The target is a phage protein from Muldoonvirus.

Target sequence: MEKIIVDAWYKVHPKMKEDGEINRMISVKVLEKGGMFRVIKLADGFNETDPAVGTILLQDGTVLDSDDFETDLSCIFTNADLNDGNIIYSHMHDFDRPSNQNEIVNLENQILVLTELLAEKQNLLIKMKAGEIQ

Starting binder sequence: SEEEEREERREEYERRKRNLLKLIYKFLAKIENEDLENETEEEREEKEEILEELEELVEELEEAEDVDFELLEEVDAVFVELMRLNRKIRRR

Here is the predicted structure of the unmutated complex.
């Protein structure tokens, strides 16, 4: 059984919106923004053997948590969604830009989010070299 | 083959069933500890009626030995009804 990887990008398969109302409510929101997301944080209250996604980053730089969806769940995607092929691991290099969106604004938002992530990773590296964590 | 197709549908059903039940139980645990300050008596009664229906359907789903997508969809629909009512109250 595969498990959700924090910091990895996934693509929502269009079939997910046809697999019940809950899956439609979740998947449509991501699909309308390009269909790809990065896992930022796992949902609280799920165990390590069966994790769930709690926070995601969309292609346009939008950050969503479970409360941003029209459900009242404490998660967005579950590990079952991964194993069912409703979400599929993807590489950043395979990312297609939506043709009808403002590419400049989208790129600026993505750069902002990536710059923040870069700074976070750099700070972690500094702490590791100084022996503060490990 | 027809046998391969039957097994694939059974596996799909079982995975969807497990995921749906997990979400239901997680949600029920969440609302058990909620204190919705603006919840009216009428809303509480409505939630209890839907919850009773959901629990009956969940029991039927857990006891079903055969693939039953109609039951799965009915459980899904009633669960969504409960979630939407709770969300409406919580965000008011």
């Amino acid at each position: 059984m595969e498990k959700i990887i924090v910091d990895a990008w996934y693509k929502v398969h269009p079939k997910m919106k046809e697999d019940g109302e809950i899956n439609r409510m979740i998947s449509v929101k991501v699909l309308e923004k390009g269909g790809m997301f990065r896992v930022i944080k796992l949902a609280d209250g799920f165990n390590e053997t069966d994790p769930a996604v709690g926070t995601i980053l969309l292609q346009d730089g939008t950050v969503l948590d479970s409360d941003d969806f029209e459900t009242d769940l404490s998660c967005i995607f579950t590990n079952a969604d991964l194993n069912d092929g409703n979400i599929i691991y993807s590489h950043m290099h395979d990312f297609d830009r939506p043709s009808n969106q403002n590419e400049i604004v989208n790129l600026e938002n993505q750069i902002l989010v990536l710059t923040e992530l870069l700074a976070e990773k750099q700070n972690l590296l500094i702490k590791m070299k100084a022996g503060e964590i490990q | 083959s027809e046998e391969e197709e039957r097994e694939e549908r059974r596996e799909e059903y079982e995975r969807r069933k497990r995921n749906l039940l997990k979400l239901i139980y997680k949600f029920l645990a969440k609302i058990e500890n909620e204190d919705l300050e603006n919840e009216t008596e009428e809303e509480r009664e409505e939630k209890e009626e839907i919850l009773e229906e959901l629990e009956e359907l969940v029991e039927e789903l857990e006891e079903a030995e055969d693939v039953d997508f109609e039951l799965l969809e009915e459980v899904d629909a009633v669960f969504v009804e409960l979630m939407r009512l709770n969300r409406k109250i919580r965000r008011r």

All structures and outcomes here are computed estimates of the interface, untested by experiment.

R15K is predicted to be harmless, ranking about level with the start. In the binder's first helix, Arg15 packs against target Asp84 and forms a salt bridge with it. Lysine keeps only the packing, but binder Arg18 picks up a bridge to the same aspartate, which may compensate. The starting design remains the incumbent.

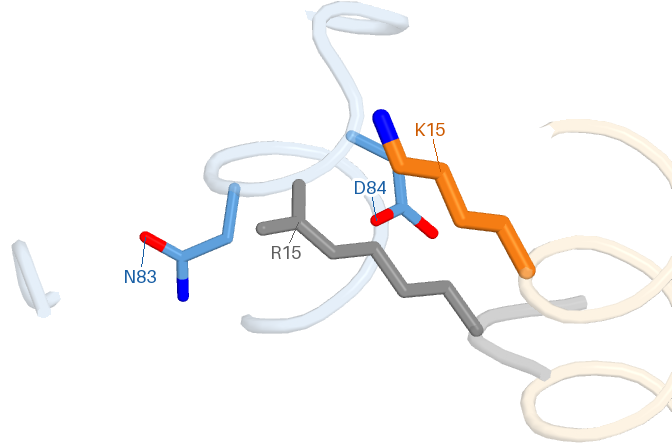
R15K beside target Asn83 and Asp84, with the old side chain in gray, the new one in orange and target residues in blue. Only one of the repeated predictions is pictured each time, with dashes for its possible hydrogen bonds; a bond that most other predictions lack is treated as absent in the text.

K30E/D76S/R91Y ranks far worse, and the variant cannot be placed reliably on the target. Binder Lys30 had bonded to both the backbone and the carboxylate of target Asp72, so a glutamate there plausibly turns attraction into repulsion. In the third helix, binder Asp76 had hydrogen-bonded to the backbone of target Glu21, while Arg91 only grazed target Asp67. No single swap can be blamed.

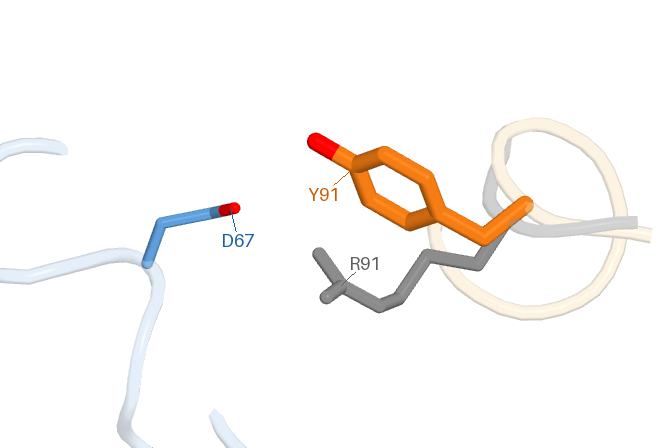
R91Y near target Asp67, with the variant overlaid on the earlier design's pose.

N19L is predicted to destabilize the complex severely, leaving no dependable binding mode. Binder Asn19 makes only a glancing contact with target Ala80, which does not explain so large an effect. A branched, nonpolar side chain may be a poor fit here.

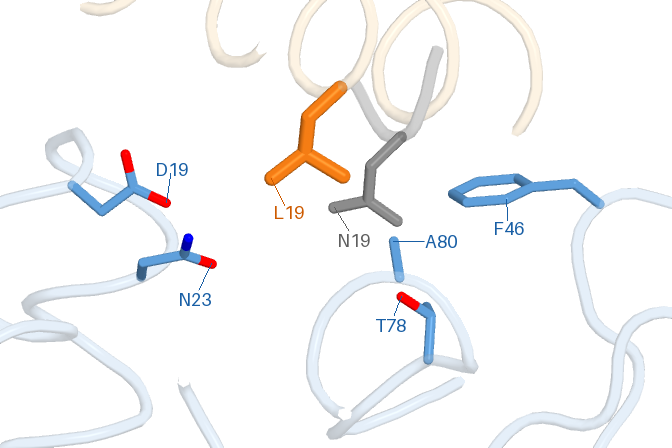
N19L among target Asp19, Asn23, Phe46, Thr78 and Ala80.

The predicted effect of K30F/F79W/R87P is strongly negative, and the binder's position becomes uncertain. The variant removes the charge facing target Asp72 and enlarges binder Phe79, which rested on target Ile22 and Leu73. It also discards the hydrogen bonds from binder Arg87 to the backbone of target Phe69 and Thr71, and proline is likely to distort the third helix. Any of these could be responsible.

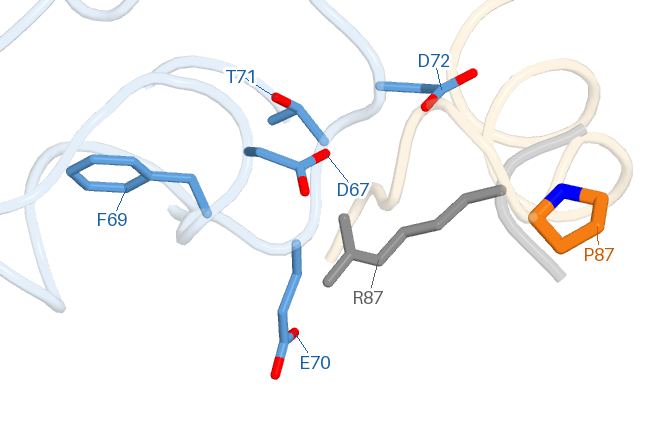
R87P beside target Asp67 and Phe69 to Asp72, superimposed on the earlier design's pose.

K30R ranks better and becomes the incumbent. Like the lysine, binder Arg30 forms a salt bridge with target Asp72 and a hydrogen bond to its backbone, and the broader guanidinium group may make these with better geometry. Elsewhere, binder Arg84 no longer sits close to the like charge of target Arg24, though binder Arg87 loses its bond to target Phe69.

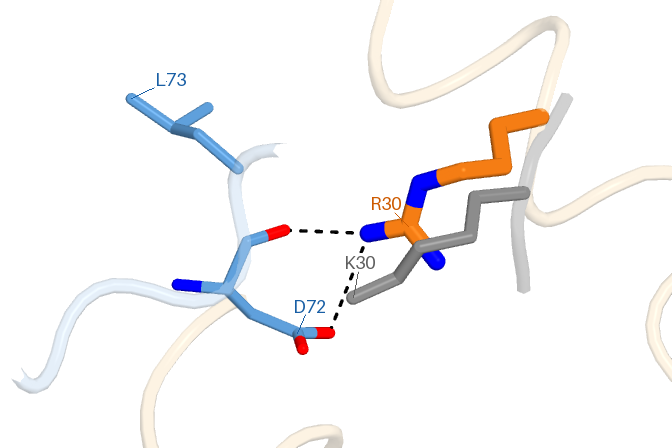
K30R next to target Asp72 and Leu73.

R16Y is predicted to be very harmful, with no trustworthy docked arrangement. In the starting design, binder Arg16 lies against target Asp19. A flexible cation may suit this acidic loop better than a rigid ring, although that contact hardly accounts for the size of the drop.

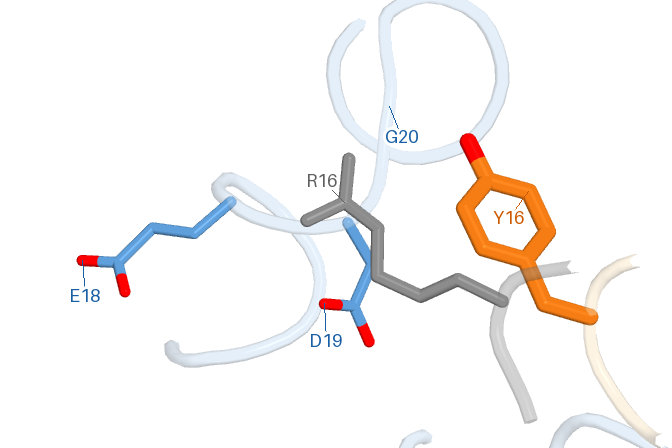
R16Y by target Glu18, Asp19 and Gly20.

K22R/V80L/N86K also ranks far worse and yields no convincing complex. In the starting design, binder Lys22 pairs with target Asp50, Val80 packs on target Glu21 and Ile22, and Asn86 hydrogen-bonds to target Asp72. The first two swaps are conservative, while the third may crowd another cation around Asp72, but their effects cannot be separated.

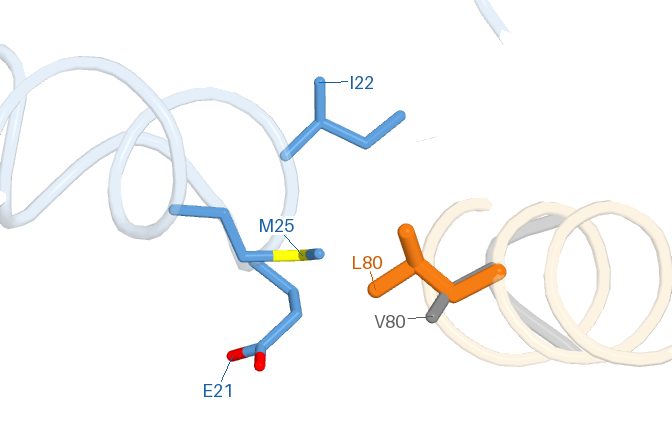
V80L near target Glu21, Ile22 and Met25, shown on the earlier design's pose.

F27Y/V80I/R91K is predicted to stabilize the complex greatly and becomes the incumbent, with K30R retained. Binder Tyr27 keeps the ring's packing on target Asp72 and adds a hydrogen bond, for which its hydroxyl is well suited. Binder Ile80 covers target Glu21 and Ile22 as valine did, with slightly more nonpolar bulk. Binder Lys91 gives up the salt bridge that arginine had formed with target Asp67 in the previous incumbent. Meanwhile, binder Arg15 gains a bridge to target Asp84, and binder Arg87 regains its bond to target Phe69. The tyrosine is an appealing explanation, but the gain belongs to the swaps as a set.

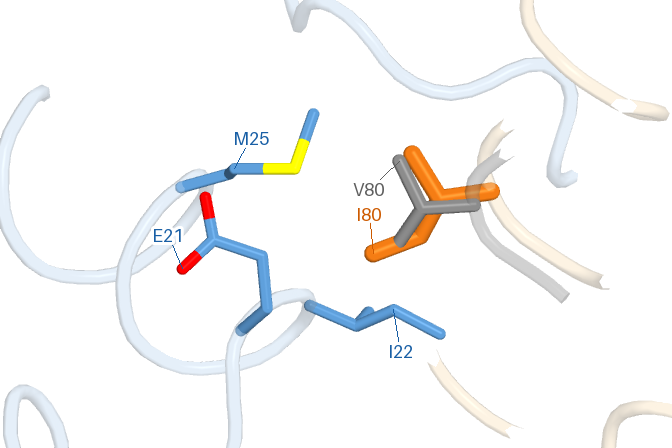
V80I with target Glu21, Ile22 and Met25.

With R16F, the predicted effect is sharply negative and no reliable placement emerges. Binder Arg16 now only brushes target Asp19 and Gly20, so lost contacts explain little. Its charge may matter near the acidic surface even without a close pairing.

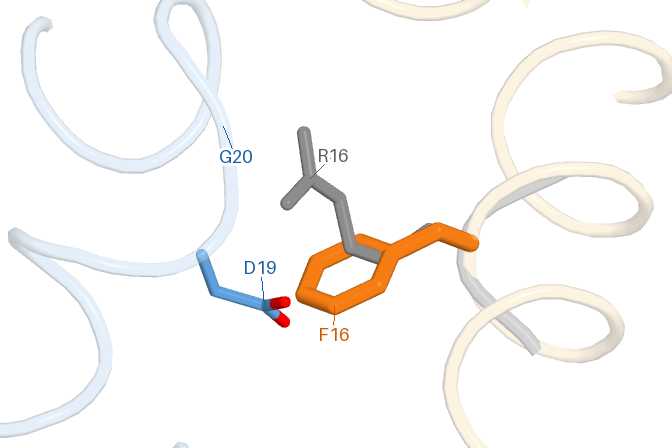
R16F near target Asp19 and Gly20, overlaid on the earlier design's pose.

E4A/R15Q/K22F ranks worse than the incumbent. Binder position 4 has no lasting contact with the target before or after. Binder Gln15 still packs on target Asp84 but cannot keep arginine's salt bridges to it and to target Asp19. Binder Phe22 exchanges the bridge to target Asp50 for packing on that residue, Phe46 and Thr78. The new packing, even with fresh bridges from binder Arg87 and Lys91 to target Asp67, apparently does not cover the losses.

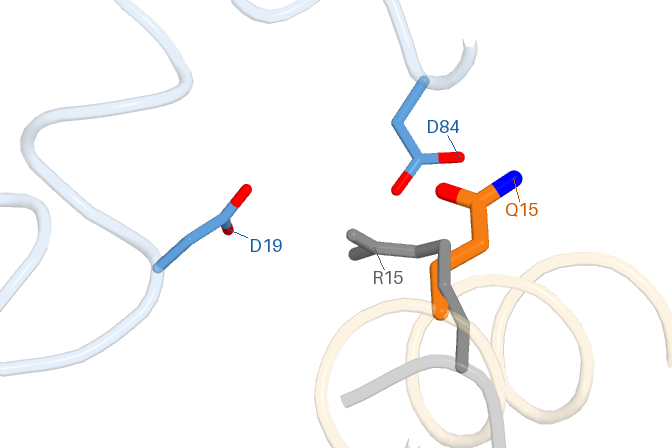
R15Q with target Asp19 and Asp84.

For R15Q/N19K/R87K, the predicted effect is neutral, and the incumbent stays. Binder Gln15 again loses the salt bridges. Binder Lys19 trades asparagine's hydrogen bond to target Asp84 for one to target Asn23 and a bridge to target Asp81, perhaps offsetting that loss. Binder Lys87 preserves the bonds to the backbone of target Asp67, Phe69 and Thr71, suggesting that either long, positive donor can serve there.

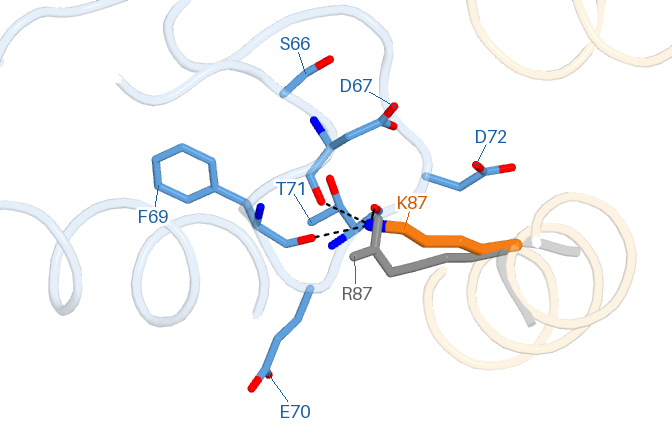
R87K beside target Ser66, Asp67 and Phe69 to Asp72.

N19K alone is predicted to be harmless but brings no clear gain, so it is not kept. Binder Lys19 again reaches target Asn23 and Asp81, while target Asp84 loses its bonds to binder positions 15 and 19. This looks like an even exchange. Together with the leucine result, it suggests that the position needs a polar side chain.

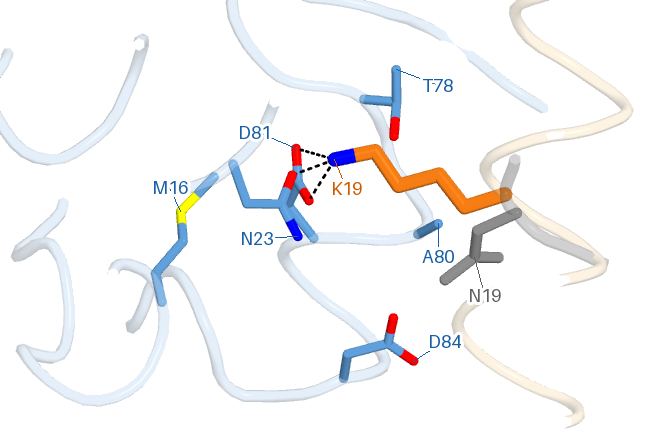
N19K among target Met16, Asn23, Thr78, Ala80, Asp81 and Asp84.

L23F/Y27R/R30Q is predicted to be highly destabilizing, and the docking becomes unreliable. Binder Leu23 had only skimmed target Thr78, but Tyr27 and Arg30 both held target Asp72. Moving the positive charge to position 27 may not substitute for a ring there and a cation at 30, though the bulkier Phe23 could also contribute.

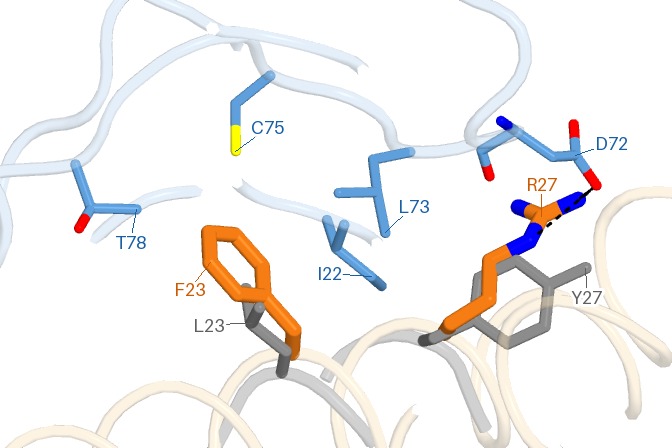
Y27R and L23F with target Ile22, Asp72, Leu73, Cys75 and Thr78.

R16Y, tried on the present incumbent, ranks worse. This time the complex holds together: binder Tyr16 packs on target Gly20, but neighboring binder Arg15 loses its salt bridge to target Asp84. The milder penalty may reflect firmer support from the rest of the interface. Arginine still outranks the ring in both backgrounds.

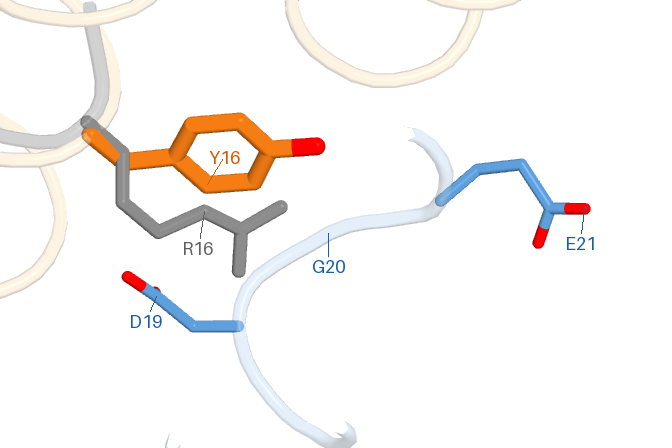
R16Y beside target Asp19, Gly20 and Glu21.

L20A/K26E/M83A ranks far worse, with no well-defined binding mode. Binder Met83 had packed against target Ile22, Thr71, Asp72 and Leu73, a space alanine is too small to fill. Binder Lys26 had donated a hydrogen bond to the backbone of target Gly45 and rested on Phe46, and glutamate is a poor substitute as a donor. Binder Leu20 was only marginally in contact with target Ile22. The damage may well be shared.

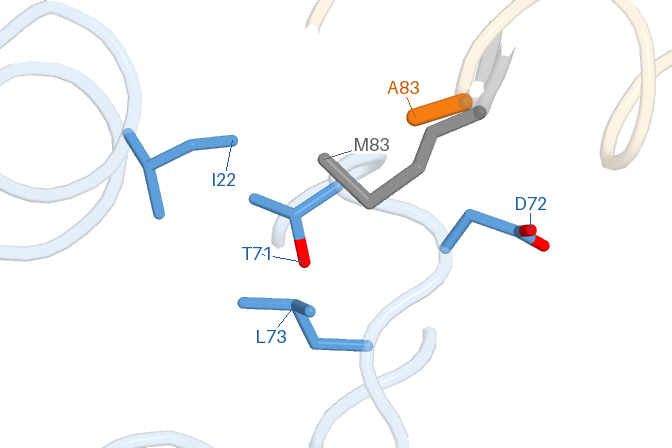
M83A with target Ile22, Thr71, Asp72 and Leu73.

A large negative effect is predicted for L23V/Y27H/D76E, which finds no dependable position on the target. Binder His27 is shorter than tyrosine and may fall short of target Asp72. Lengthening binder Asp76 may upset its hydrogen bond to the backbone of target Glu21, and valine at the lightly engaged position 23 is less favorable to a helix than leucine. Which matters most is unresolved.

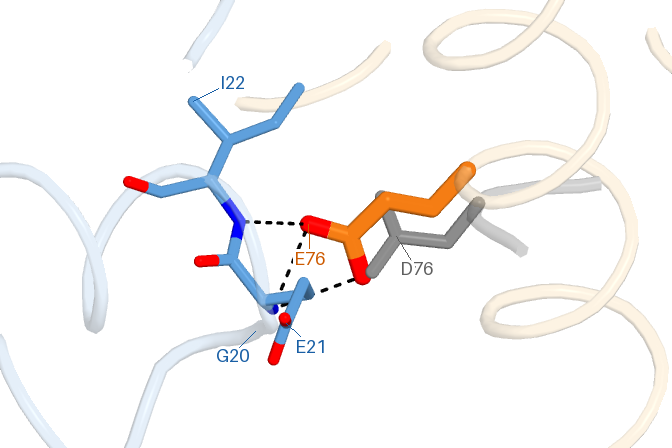
D76E next to target Gly20, Glu21 and Ile22.

R15K/E37P/E63A is predicted to be harmful. Binder Lys15 packs on target Asp84 without arginine's salt bridges. Binder positions 37, in a loop, and 63, in the second helix, make no persistent target contact. Since R15K alone was neutral in the starting design, either those bridges matter more now or the remote swaps affect the binder's own structure.

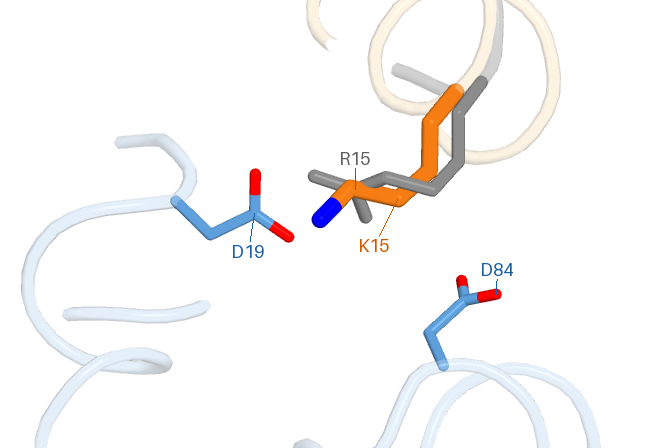
R15K with target Asp19 and Asp84.

L20P/M83A/R84E ranks far worse and gives no credible docked structure. Proline probably disrupts the binder's first helix, and Ala83 again removes the methionine's broad packing. Binder Arg84 only grazed target Met25, but reversing its charge adds an acid near an already acidic surface. Each is a possible cause.

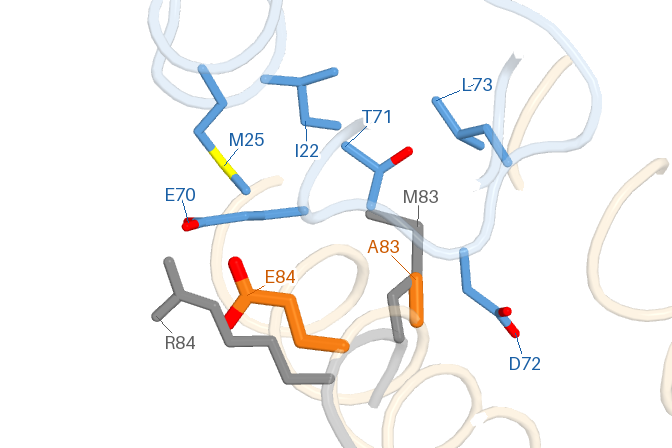
M83A and R84E with target Ile22, Met25 and Glu70 to Leu73, placed on the earlier design's pose.

R15K/R16L/N86I is predicted to destabilize the complex heavily, leaving its arrangement uncertain. The variant replaces both binder arginines near target Asp19, and isoleucine cannot make the hydrogen bond that binder Asn86 gave to target Asp72. The result fits the earlier sensitivity of position 16, but does not isolate it.

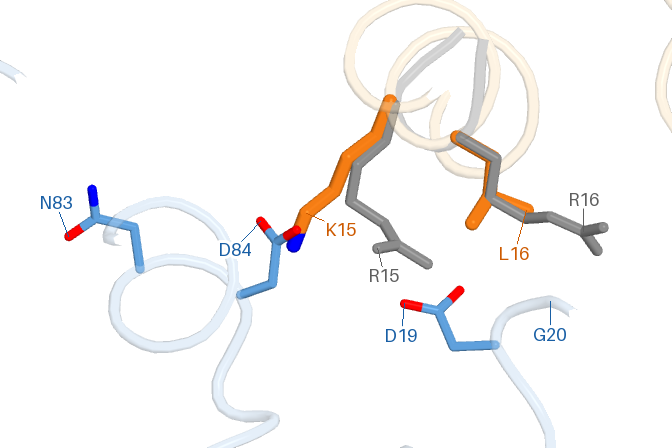
R16L and R15K near target Asp19, Gly20, Asn83 and Asp84, overlaid on the earlier design's pose.

The best design overall is the incumbent carrying F27Y/K30R/V80I/R91K. It ranks far better than the start, and its interface is predicted with confidence.

Final binder sequence: SEEEEREERREEYERRKRNLLKLIYKYLARIENEDLENETEEEREEKEEILEELEELVEELEEAEDVDFELLEEVDAVFIELMRLNRKIRKR

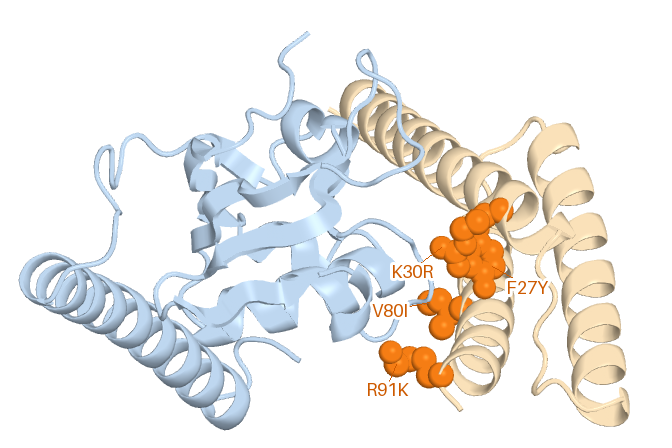
The whole final complex, with the target in pale blue, the binder in pale orange and side chains that differ from the start as orange spheres.

The predictions favor a binder that surrounds target Asp72 with donors and positive charge: Tyr27, Arg30, Asn86, Arg90 and a long cation at 87 that also bonds to the nearby target backbone. Beside this polar center, they favor nonpolar binder side chains, Phe79, Ile80 and Met83, over target Ile22. Around the edges, binder Arg15 pairs with target Asp19 and Asp84, binder Lys22 pairs with target Asp50, and binder Lys26 and Asp76 bond to the backbone of target Gly45 and Glu21.

Lightly contacting positions matter too: the predictions prefer arginine to an aromatic ring at binder position 16, and asparagine or lysine to leucine at 19. With less certainty, because these swaps came in combinations, they argue against acids at binder positions 26, 30 and 84, shrinking Met83, replacing Asn86 and putting proline in the contacting helices.